# Mutating a minibinder against a replication-associated protein

The binder covered a mixed surface on the replication-associated protein: strands bearing aromatic and charged side chains, bordered by helices, loops and an aromatic-rich C-terminal tail. All structures and binding outcomes here were predicted computationally, not measured.

Target sequence: MAERELAMPGSQVRGWIGTLFVEENADIAQWMENLQKEGVVEFICGQKERCPTTERLHLQFIVQFARSTTLGGVRKRVHAQAHWEPVYGSMAQAKAYCTKEETRVDGPWEFGQMSMQGKRRGLDDAVEAVKGGMPLHEVAAEYSLAWVSHGRGLTSLRQQLGLESDRRRFGPDGPEVWVLWGPTGTGKSRFAAERWPDAFWKAPDDKWWDGYRGQETVVIDDFKDYGMRLIDMQRLLDRYPLWVEVKGGSIPMLATRYVLTSNTPPSEWYVKADPGRTLERRVNEYAARFGRLIHCVEGWEPPGDSVAEVAVAEVPGNTRQELQPSPVDDPLSWRPYDF

Starting minibinder, 94 residues: MSENEKRVIEILKEMLSILKEMRAKAPEPDELIENAIKILEKRISLWESGAMQGTRDEYIESMRTGFLPVFQVLNKNPKGMELYDQLYVVYRLL

Backbone model:
Amino acid sequence: MAERELAMPGSQVRGWIGTLFVEENADIAQWMENLQKEGVVEFICGQKERCPTTERLHLQFIVQFARSTTLGGVRKRVHAQAHWEPVYGSMAQAKAYCTKEETRVDGPWEFGQMSMQGKRRGLDDAVEAVKGGMPLHEVAAEYSLAWVSHGRGLTSLRQQLGLESDRRRFGPDGPEVWVLWGPTGTGKSRFAAERWPDAFWKAPDDKWWDGYRGQETVVIDDFKDYGMRLIDMQRLLDRYPLWVEVKGGSIPMLATRYVLTSNTPPSEWYVKADPGRTLERRVNEYAARFGRLIHCVEGWEPPGDSVAEVAVAEVPGNTRQELQPSPVDDPLSWRPYDF
Amino acid sequence: MSENEKRVIEILKEMLSILKEMRAKAPEPDELIENAIKILEKRISLWESGAMQGTRDEYIESMRTGFLPVFQVLNKNPKGMELYDQLYVVYRLL
Repeated sequence: MAERELAMPGSQVRGWIGTLFVEENADIAQWMENLQKEGVVEFICGQKERCPTTERLHLQFIVQFARSTTLGGVRKRVHAQAHWEPVYGSMAQAKAYCTKEETRVDGPWEFGQMSMQGKRRGLDDAVEAVKGGMPLHEVAAEYSLAWVSHGRGLTSLRQQLGLESDRRRFGPDGPEVWVLWGPTGTGKSRFAAERWPDAFWKAPDDKWWDGYRGQETVVIDDFKDYGMRLIDMQRLLDRYPLWVEVKGGSIPMLATRYVLTSNTPPSEWYVKADPGRTLERRVNEYAARFGRLIHCVEGWEPPGDSVAEVAVAEVPGNTRQELQPSPVDDPLSWRPYDF
Repeated sequence: MSENEKRVIEILKEMLSILKEMRAKAPEPDELIENAIKILEKRISLWESGAMQGTRDEYIESMRTGFLPVFQVLNKNPKGMELYDQLYVVYRLL
């Protein structure tokens, strides 16, 4: 509760998507044209839409300023009662969203010229995306030229910001650790791949985390204690924020689940380097205590998901006296405009 | 449940607290406030039960559509506007 300090970063971007309730007979085109003619915005485009589920009218629109502006700036200069979102993607995609024919009631209207300025504004935009919390791999993809020239600087800036989104977060039990150990050919890796298909697979004998994109699960397959330094494993299997190395910089480690497969048990890891057995104690705390330290011998059976989900009859699938979903809130009809 | 999902629920509950305070201070019943409370109570229930099965983009889209009536009421309260902004940020992290 006391740790809710997330706020929109002090992002400054040129492009903003707005959603504003409007009256049926408002002169939207004139209002938009005046904003452009008076130089408040360089470009404005949008249309009147009717939400299929609420049947309310709104203006769905984008604006582009001559200079980057903040959320407070767009509210002050354009409209304080609109819901605003920064354009992190392309302005062309945002424009297409705001002019989609499927929901159009009236319009579209377009005034001014959308700026197609590239490379110099690309760095400014990349900086704002970093400040806004965009994942670094997305920054690299969306602002590739800026990343090639300034990626180390952008990464350093990100580290200095100390964003909460760059901090891995754990529940009271800490990281979810799994250790599958035993002879080769007993299906340890197959189990991990099938159980966590979206996991990032870290090379066990390489310090580099290249390709990690913030996946919630990390698998270190074929772990050997001579392939990774003790201090790196101690930091990985701990509950504190961590940045890991990639070629050309660092990225935040965001995984909350760590899966190790090995031919040897934790009691044999780092015997000389870890006389206090600190890593084994963490495996006991975060894996063995929860049945996640598994000796995989010939014929072993993988644990199911059922440890926590045992009886449907005890806990019915609906909550008693449950609300009937309205068209707006029906979870089985989740669509973008139904949320 | 992930920490970000817990943060969504916390934000929604704070929004609800603000809406209930606004309802209590209103001189007459206000249909917009009542509808916003109804939407929020349903959404909190769905998140708490694990019934929310959408994607990040779908949650963000709802802020422009079915959830926008909540903003329409909250934008009259500076703390409420801040909470709506925080919800957007947390959705971006899912």

Each design was made from the best one so far, the incumbent, and compared with it.

## Design 1: Phe71 to Met, Arg92 to Glu

Mutating binder Phe71 to Met and Arg92 to Glu sent computed binding sharply down. Phe71 in helix 4 had rested against target Gln81, Ala82 and His83, and Arg92 in helix 5 against target Tyr88. The variant could not be placed reliably. Losing either the flat ring or the cation beside an aromatic might have hurt.

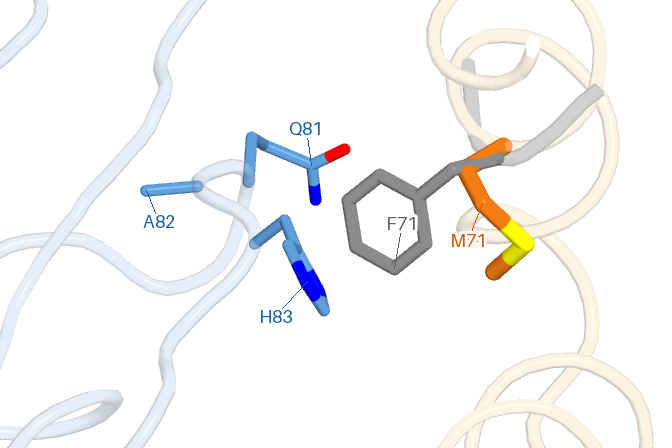
Phe71 to Met on the earlier pose, with the old side chain gray, the new orange, and target Gln81, Ala82 and His83 blue. Only one of the repeated predictions is pictured each time, with dashes for its possible hydrogen bonds; the text follows the consensus of the predictions, so the two can differ.

## Design 2: Asp85 to Ile

Predicted affinity was far lower with binder Asp85 mutated to Ile. This helix 5 aspartate had formed a salt bridge with target Arg75. No dependable binding mode emerged, perhaps because the short, branched hydrocarbon gave up the charge pair without supplying enough packing in return.

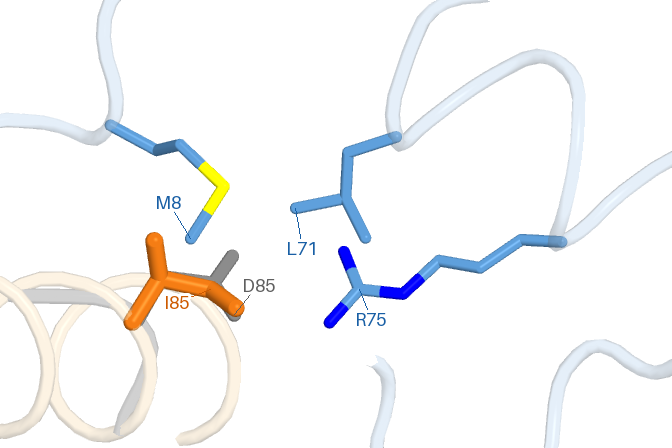
Asp85 to Ile on the earlier pose, near target Met8, Leu71 and Arg75.

## Design 3: Ser62 to Phe, Asp85 to Arg

With binder Ser62 to Phe and Asp85 to Arg, computed binding dropped steeply. Ser62 in helix 3 had only grazed target Trp334, Pro336 and Phe339. Arginine in place of the acid may have repelled target Arg75, but the complex was uncertain, and the bulky phenylalanine could also have contributed.

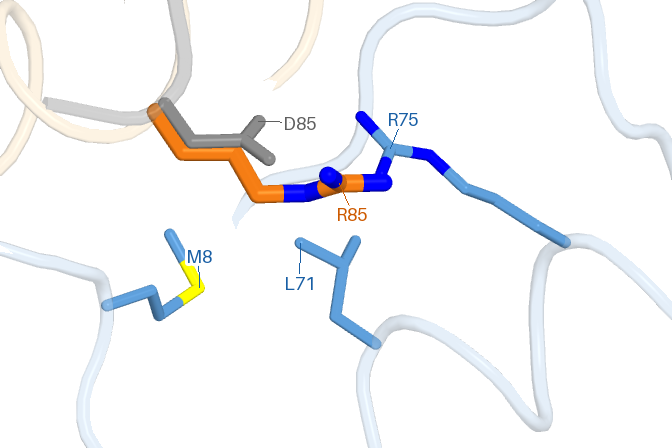
Asp85 to Arg on the earlier pose, beside target Met8, Leu71 and Arg75.

## Design 4: Gln72 to Glu, Gln86 to Glu

Binder Gln72 to Glu and Gln86 to Glu together gave higher predicted affinity. In helix 4, position 72 stayed against target Phe21 while its hydrogen bond to target Arg56 became a salt bridge. Position 86 in helix 5 touched target Leu6 before and after. The binder shifted, bringing its Pro69 onto target Thr54.

Adding charge without changing shape plausibly suited target Arg56, though neither mutation was tested alone. Both were carried forward.

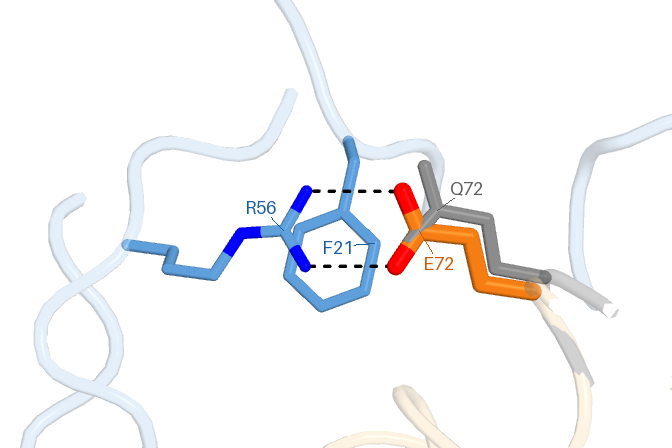
Gln72 to Glu, with target Phe21 and Arg56.

## Design 5: Gly54 to Ile, Arg64 to Gln

Computed binding went far down after binder Gly54 to Ile and Arg64 to Gln. Arg64 in helix 3 had made a salt bridge with target Glu85 and a hydrogen bond with target Tyr97, while the loop glycine had brushed target Pro336. No convincing complex remained. Neutral glutamine cannot keep a salt bridge, and isoleucine may also have strained the loop.

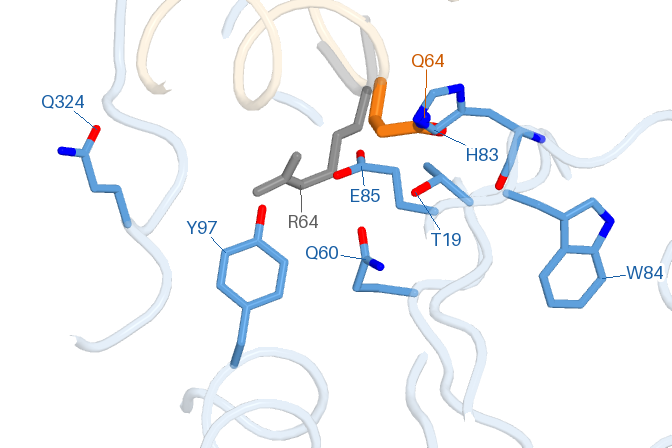
Arg64 to Gln on the earlier pose, near target Thr19, Glu85 and Tyr97.

## Design 6: Asp85 to Trp

Changing binder Asp85 to Trp brought computed binding up. The salt bridge to target Arg75 gave way to packing against target Leu71 and Pro86 as the binder repositioned. The charge pair was therefore replaceable, and the broad indole probably reached nonpolar surface that isoleucine could not. This design became the incumbent.

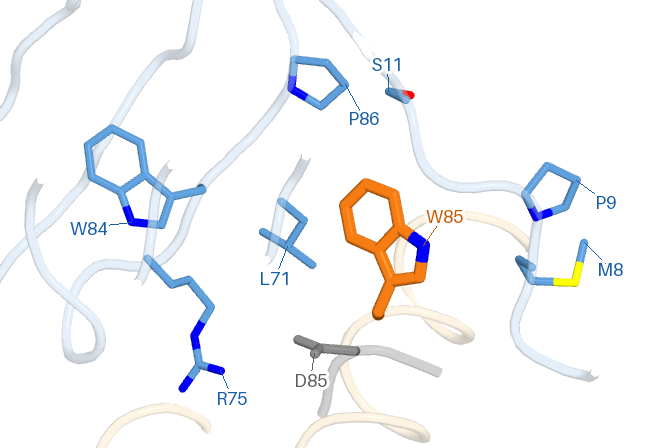
Asp85 to Trp among target residues including Leu71, Arg75 and Pro86.

## Design 7: Pro69 to Ser, Trp85 to Glu

Combining binder Pro69 to Ser with Trp85 to Glu left predicted affinity much lower. Pro69 in helix 4 had sat against target Phe21 and Thr54, which serine scarcely reached. The new glutamate kept contact with target Leu71 but lost target Pro86. Both mutations reduced nonpolar packing, so either could explain the drop.

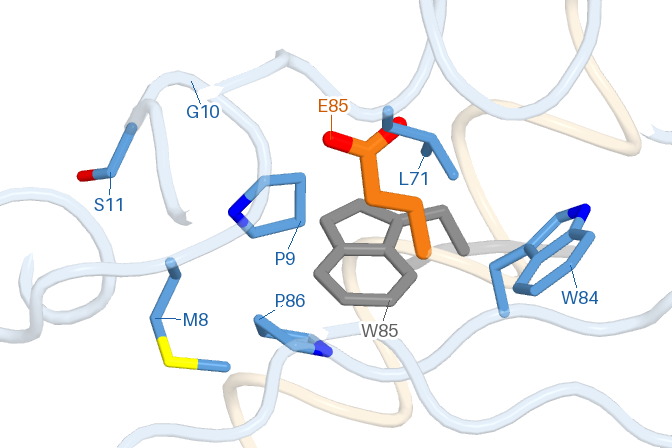
Trp85 to Glu, with target Met8, Leu71 and Pro86.

## Design 8: Leu46 to Val, Arg64 to Lys

Binder Leu46 to Val plus Arg64 to Lys drove computed binding sharply down. Leu46 in helix 2 had contacted target Phe339, and the variant's placement was unreliable. Valine may have been too short, or lysine, despite its charge, unable to engage target Glu85 and Tyr97 together as arginine's branched tip had.

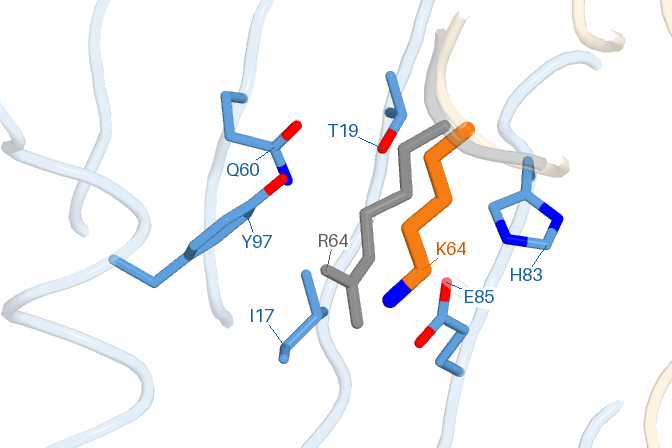
Arg64 to Lys on the earlier pose, near target Thr19, Glu85 and Tyr97.

## Design 9: Tyr59 to Trp, Glu72 to His

Much lower predicted affinity followed binder Tyr59 to Trp and Glu72 to His. Tyr59 in helix 3 had lacked a consistent partner, whereas Glu72 had paired with target Arg56. Mostly neutral histidine would forfeit that salt bridge, a plausible cause, although there was no trustworthy complex and the tryptophan's effect was unknown.

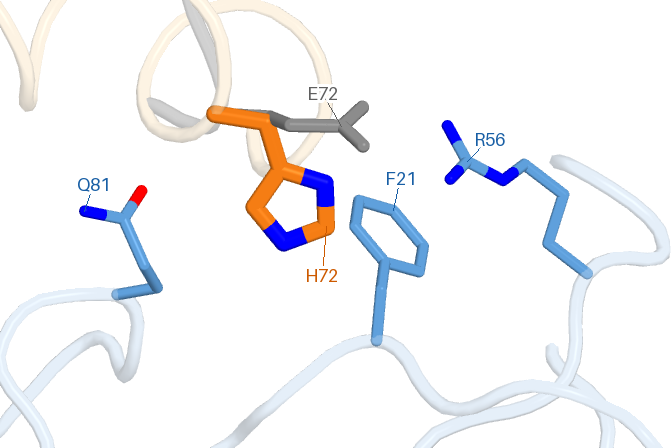
Glu72 to His on the earlier pose, with target Phe21, Arg56 and Gln81.

## Design 10: Ser62 to Val

Predicted affinity was essentially unchanged by binder Ser62 to Val. Serine had no persistent contact in the incumbent, and valine met target Pro336 in a shifted pose. The added nonpolar contact brought no evident benefit, so serine stayed.

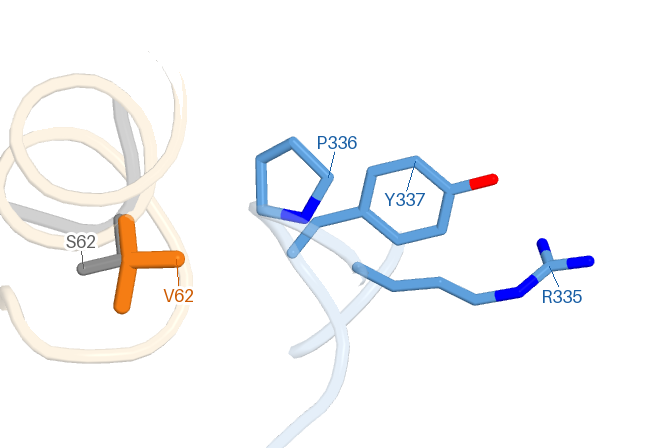
Ser62 to Val near target Arg335, Pro336 and Tyr337, with the old binder overlaid on the new pose.

## Design 11: Met81 to Asp

Mutating binder Met81 to Asp took computed binding far down. The helix 5 methionine had lain against target Arg75, and aspartate formed a salt bridge with it. The binder also moved, and its Leu68 lost contact with target His83. The new charge pair may not have repaid that rearrangement or the cost of stripping water from the acid.

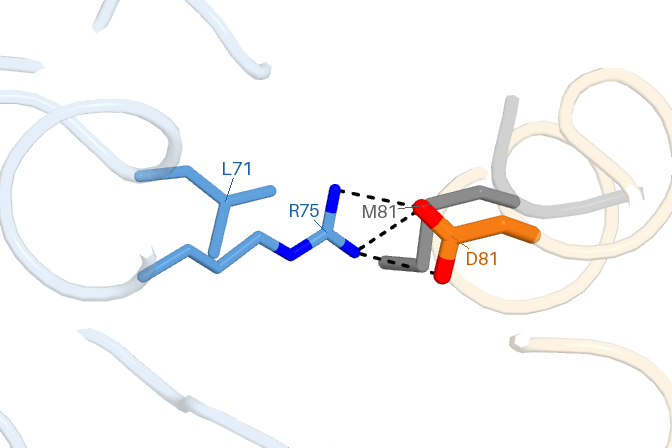
Met81 to Asp beside target Leu71 and Arg75.

## Design 12: Phe71 to Tyr, Met81 to Ala

Computed binding went up with binder Phe71 to Tyr and Met81 to Ala. Tyrosine preserved the ring's packing against target Gln81, Ala82 and His83, and added hydrogen bonds to target Arg75 and the target's Ala82 backbone. Alanine gave up methionine's contact with that arginine. As the pose adjusted, binder Met52 and Tyr59 met target Trp334.

The smaller alanine may have made room for the new hydroxyl, but the two effects were not separated. Both mutations joined the incumbent.

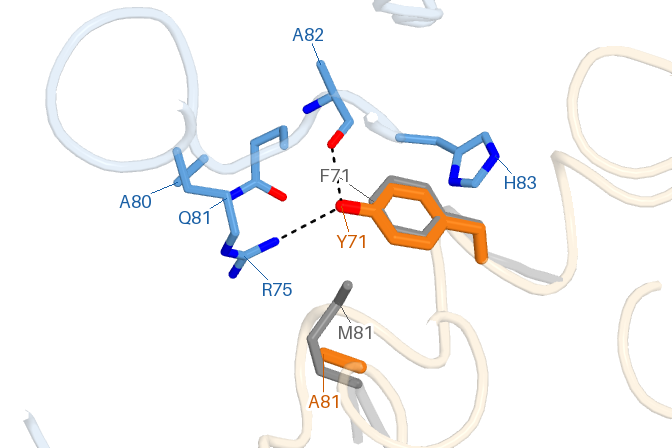
Phe71 to Tyr and Met81 to Ala near target Arg75, Gln81, Ala82 and His83, with the old binder overlaid on the new pose.

## Design 13: Ala51 to Ile

Binder Ala51 to Ile made predicted affinity far lower. The loop alanine had skimmed target Trp334, while isoleucine found no regular partner. Despite new contacts elsewhere, binder Met52 and Ser62 lost target Trp334, and binder Thr65 lost target Tyr337. The extra bulk may have disturbed the fit against the tail.

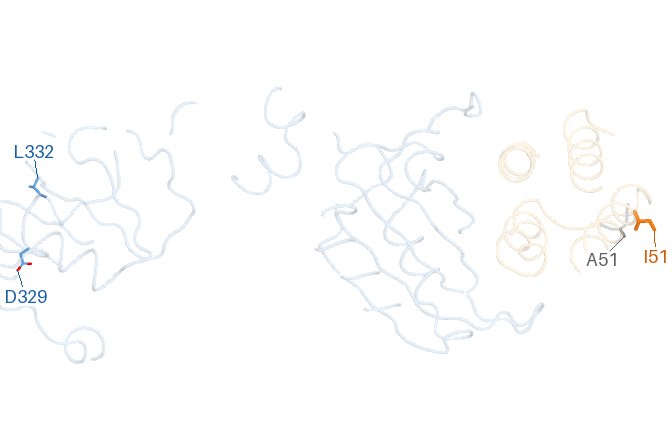
Ala51 to Ile, with target Asp329 and Leu332.

## Design 14: Leu68 to Val, Tyr84 to Thr

After binder Leu68 to Val and Tyr84 to Thr, computed binding fell heavily. Leu68 in helix 4 had covered target Thr19 and Phe21, and Tyr84 in helix 5 had leaned on target His83. The variant had no clear docking position. Both replacements are smaller and beta-branched, which could have weakened packing and helices alike.

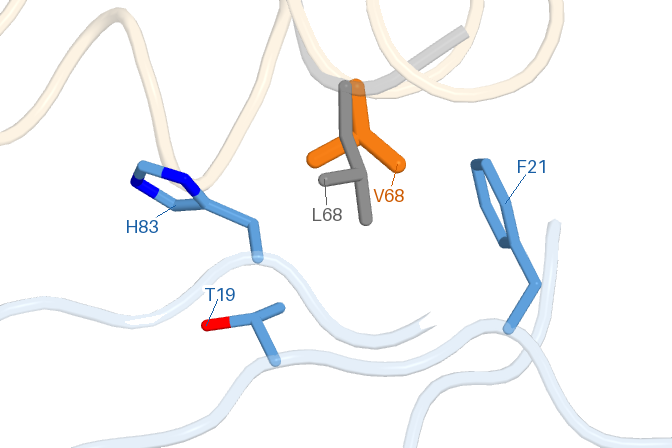
Leu68 to Val on the earlier pose, with target Thr19, Phe21 and His83.

## Design 15: Gln53 to Leu, Glu72 to Pro

Predicted affinity was much lower for binder Gln53 to Leu with Glu72 to Pro. The loop glutamine had only lightly touched target Trp334. No reliable complex was found, but proline cannot pair with target Arg56 and may have distorted helix 4, making it the likelier, though unproven, cause.

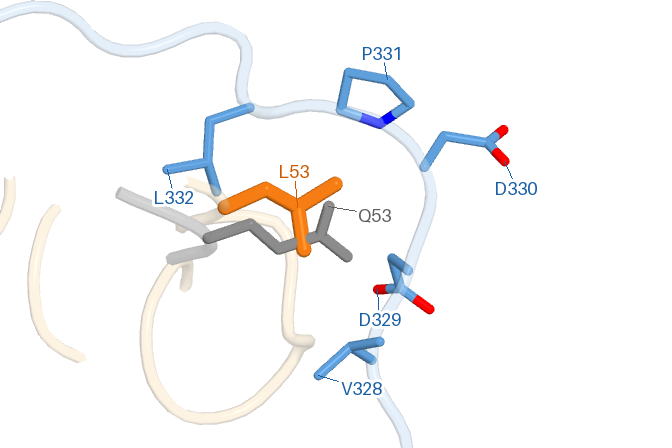
Gln53 to Leu on the earlier pose, with target Val328 through Leu332.

## Design 16: Met52 to Lys

Computed binding held about level with binder Met52 to Lys. This loop position lost its packing against target Trp334, and lysine gained no lasting substitute. Other contacts were lost too, while binder Glu3 gained a backbone hydrogen bond with target Glu216. These changes did not readily explain the neutral result, and the incumbent was kept.

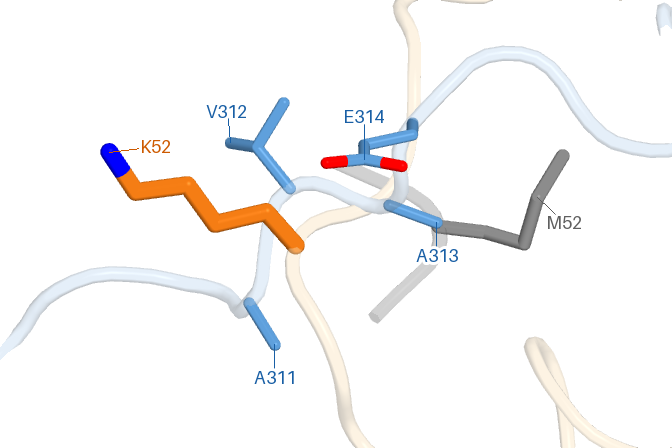
Met52 to Lys with target Ala311 through Glu314, the old binder overlaid on the new pose.

## The resulting binder and the target's preferences

Design 12 was the overall best, with far higher predicted affinity than the start. It carried Phe71 to Tyr, Gln72 to Glu, Met81 to Ala, Asp85 to Trp and Gln86 to Glu.

Final sequence: MSENEKRVIEILKEMLSILKEMRAKAPEPDELIENAIKILEKRISLWESGAMQGTRDEYIESMRTGFLPVYEVLNKNPKGAELYWELYVVYRLL

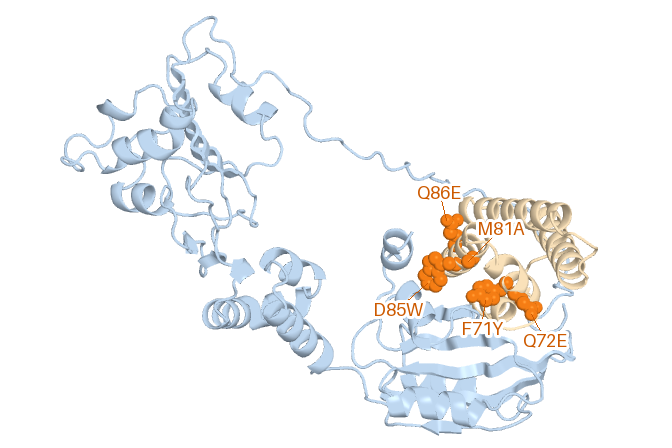
The final complex, with the target pale blue, the binder pale orange and mutated side chains as orange spheres.

On binder helix 4, the predictions favored nonpolar Leu68 and Pro69 over target Phe21, an acid at 72 facing target Arg56, and a hydrogen-bonding aromatic at 71, tested alongside alanine at 81. On helix 5 they favored large rings: Tyr84 against target His83, and Trp85 against target Leu71 and Pro86. On helix 3, the best designs kept Arg64 linking target Glu85 and Tyr97. Several of these preferences rested on paired mutations, and tryptophan at 85 was the only predicted gain isolated on its own.

The predictions disfavored isoleucine at binder positions 51 and 85 and aspartate at 81, as well as pairs that replaced Arg64, removed the acid at 72 or shrank the central packing residues. A new contact, even a salt bridge, was not enough by itself to raise computed binding.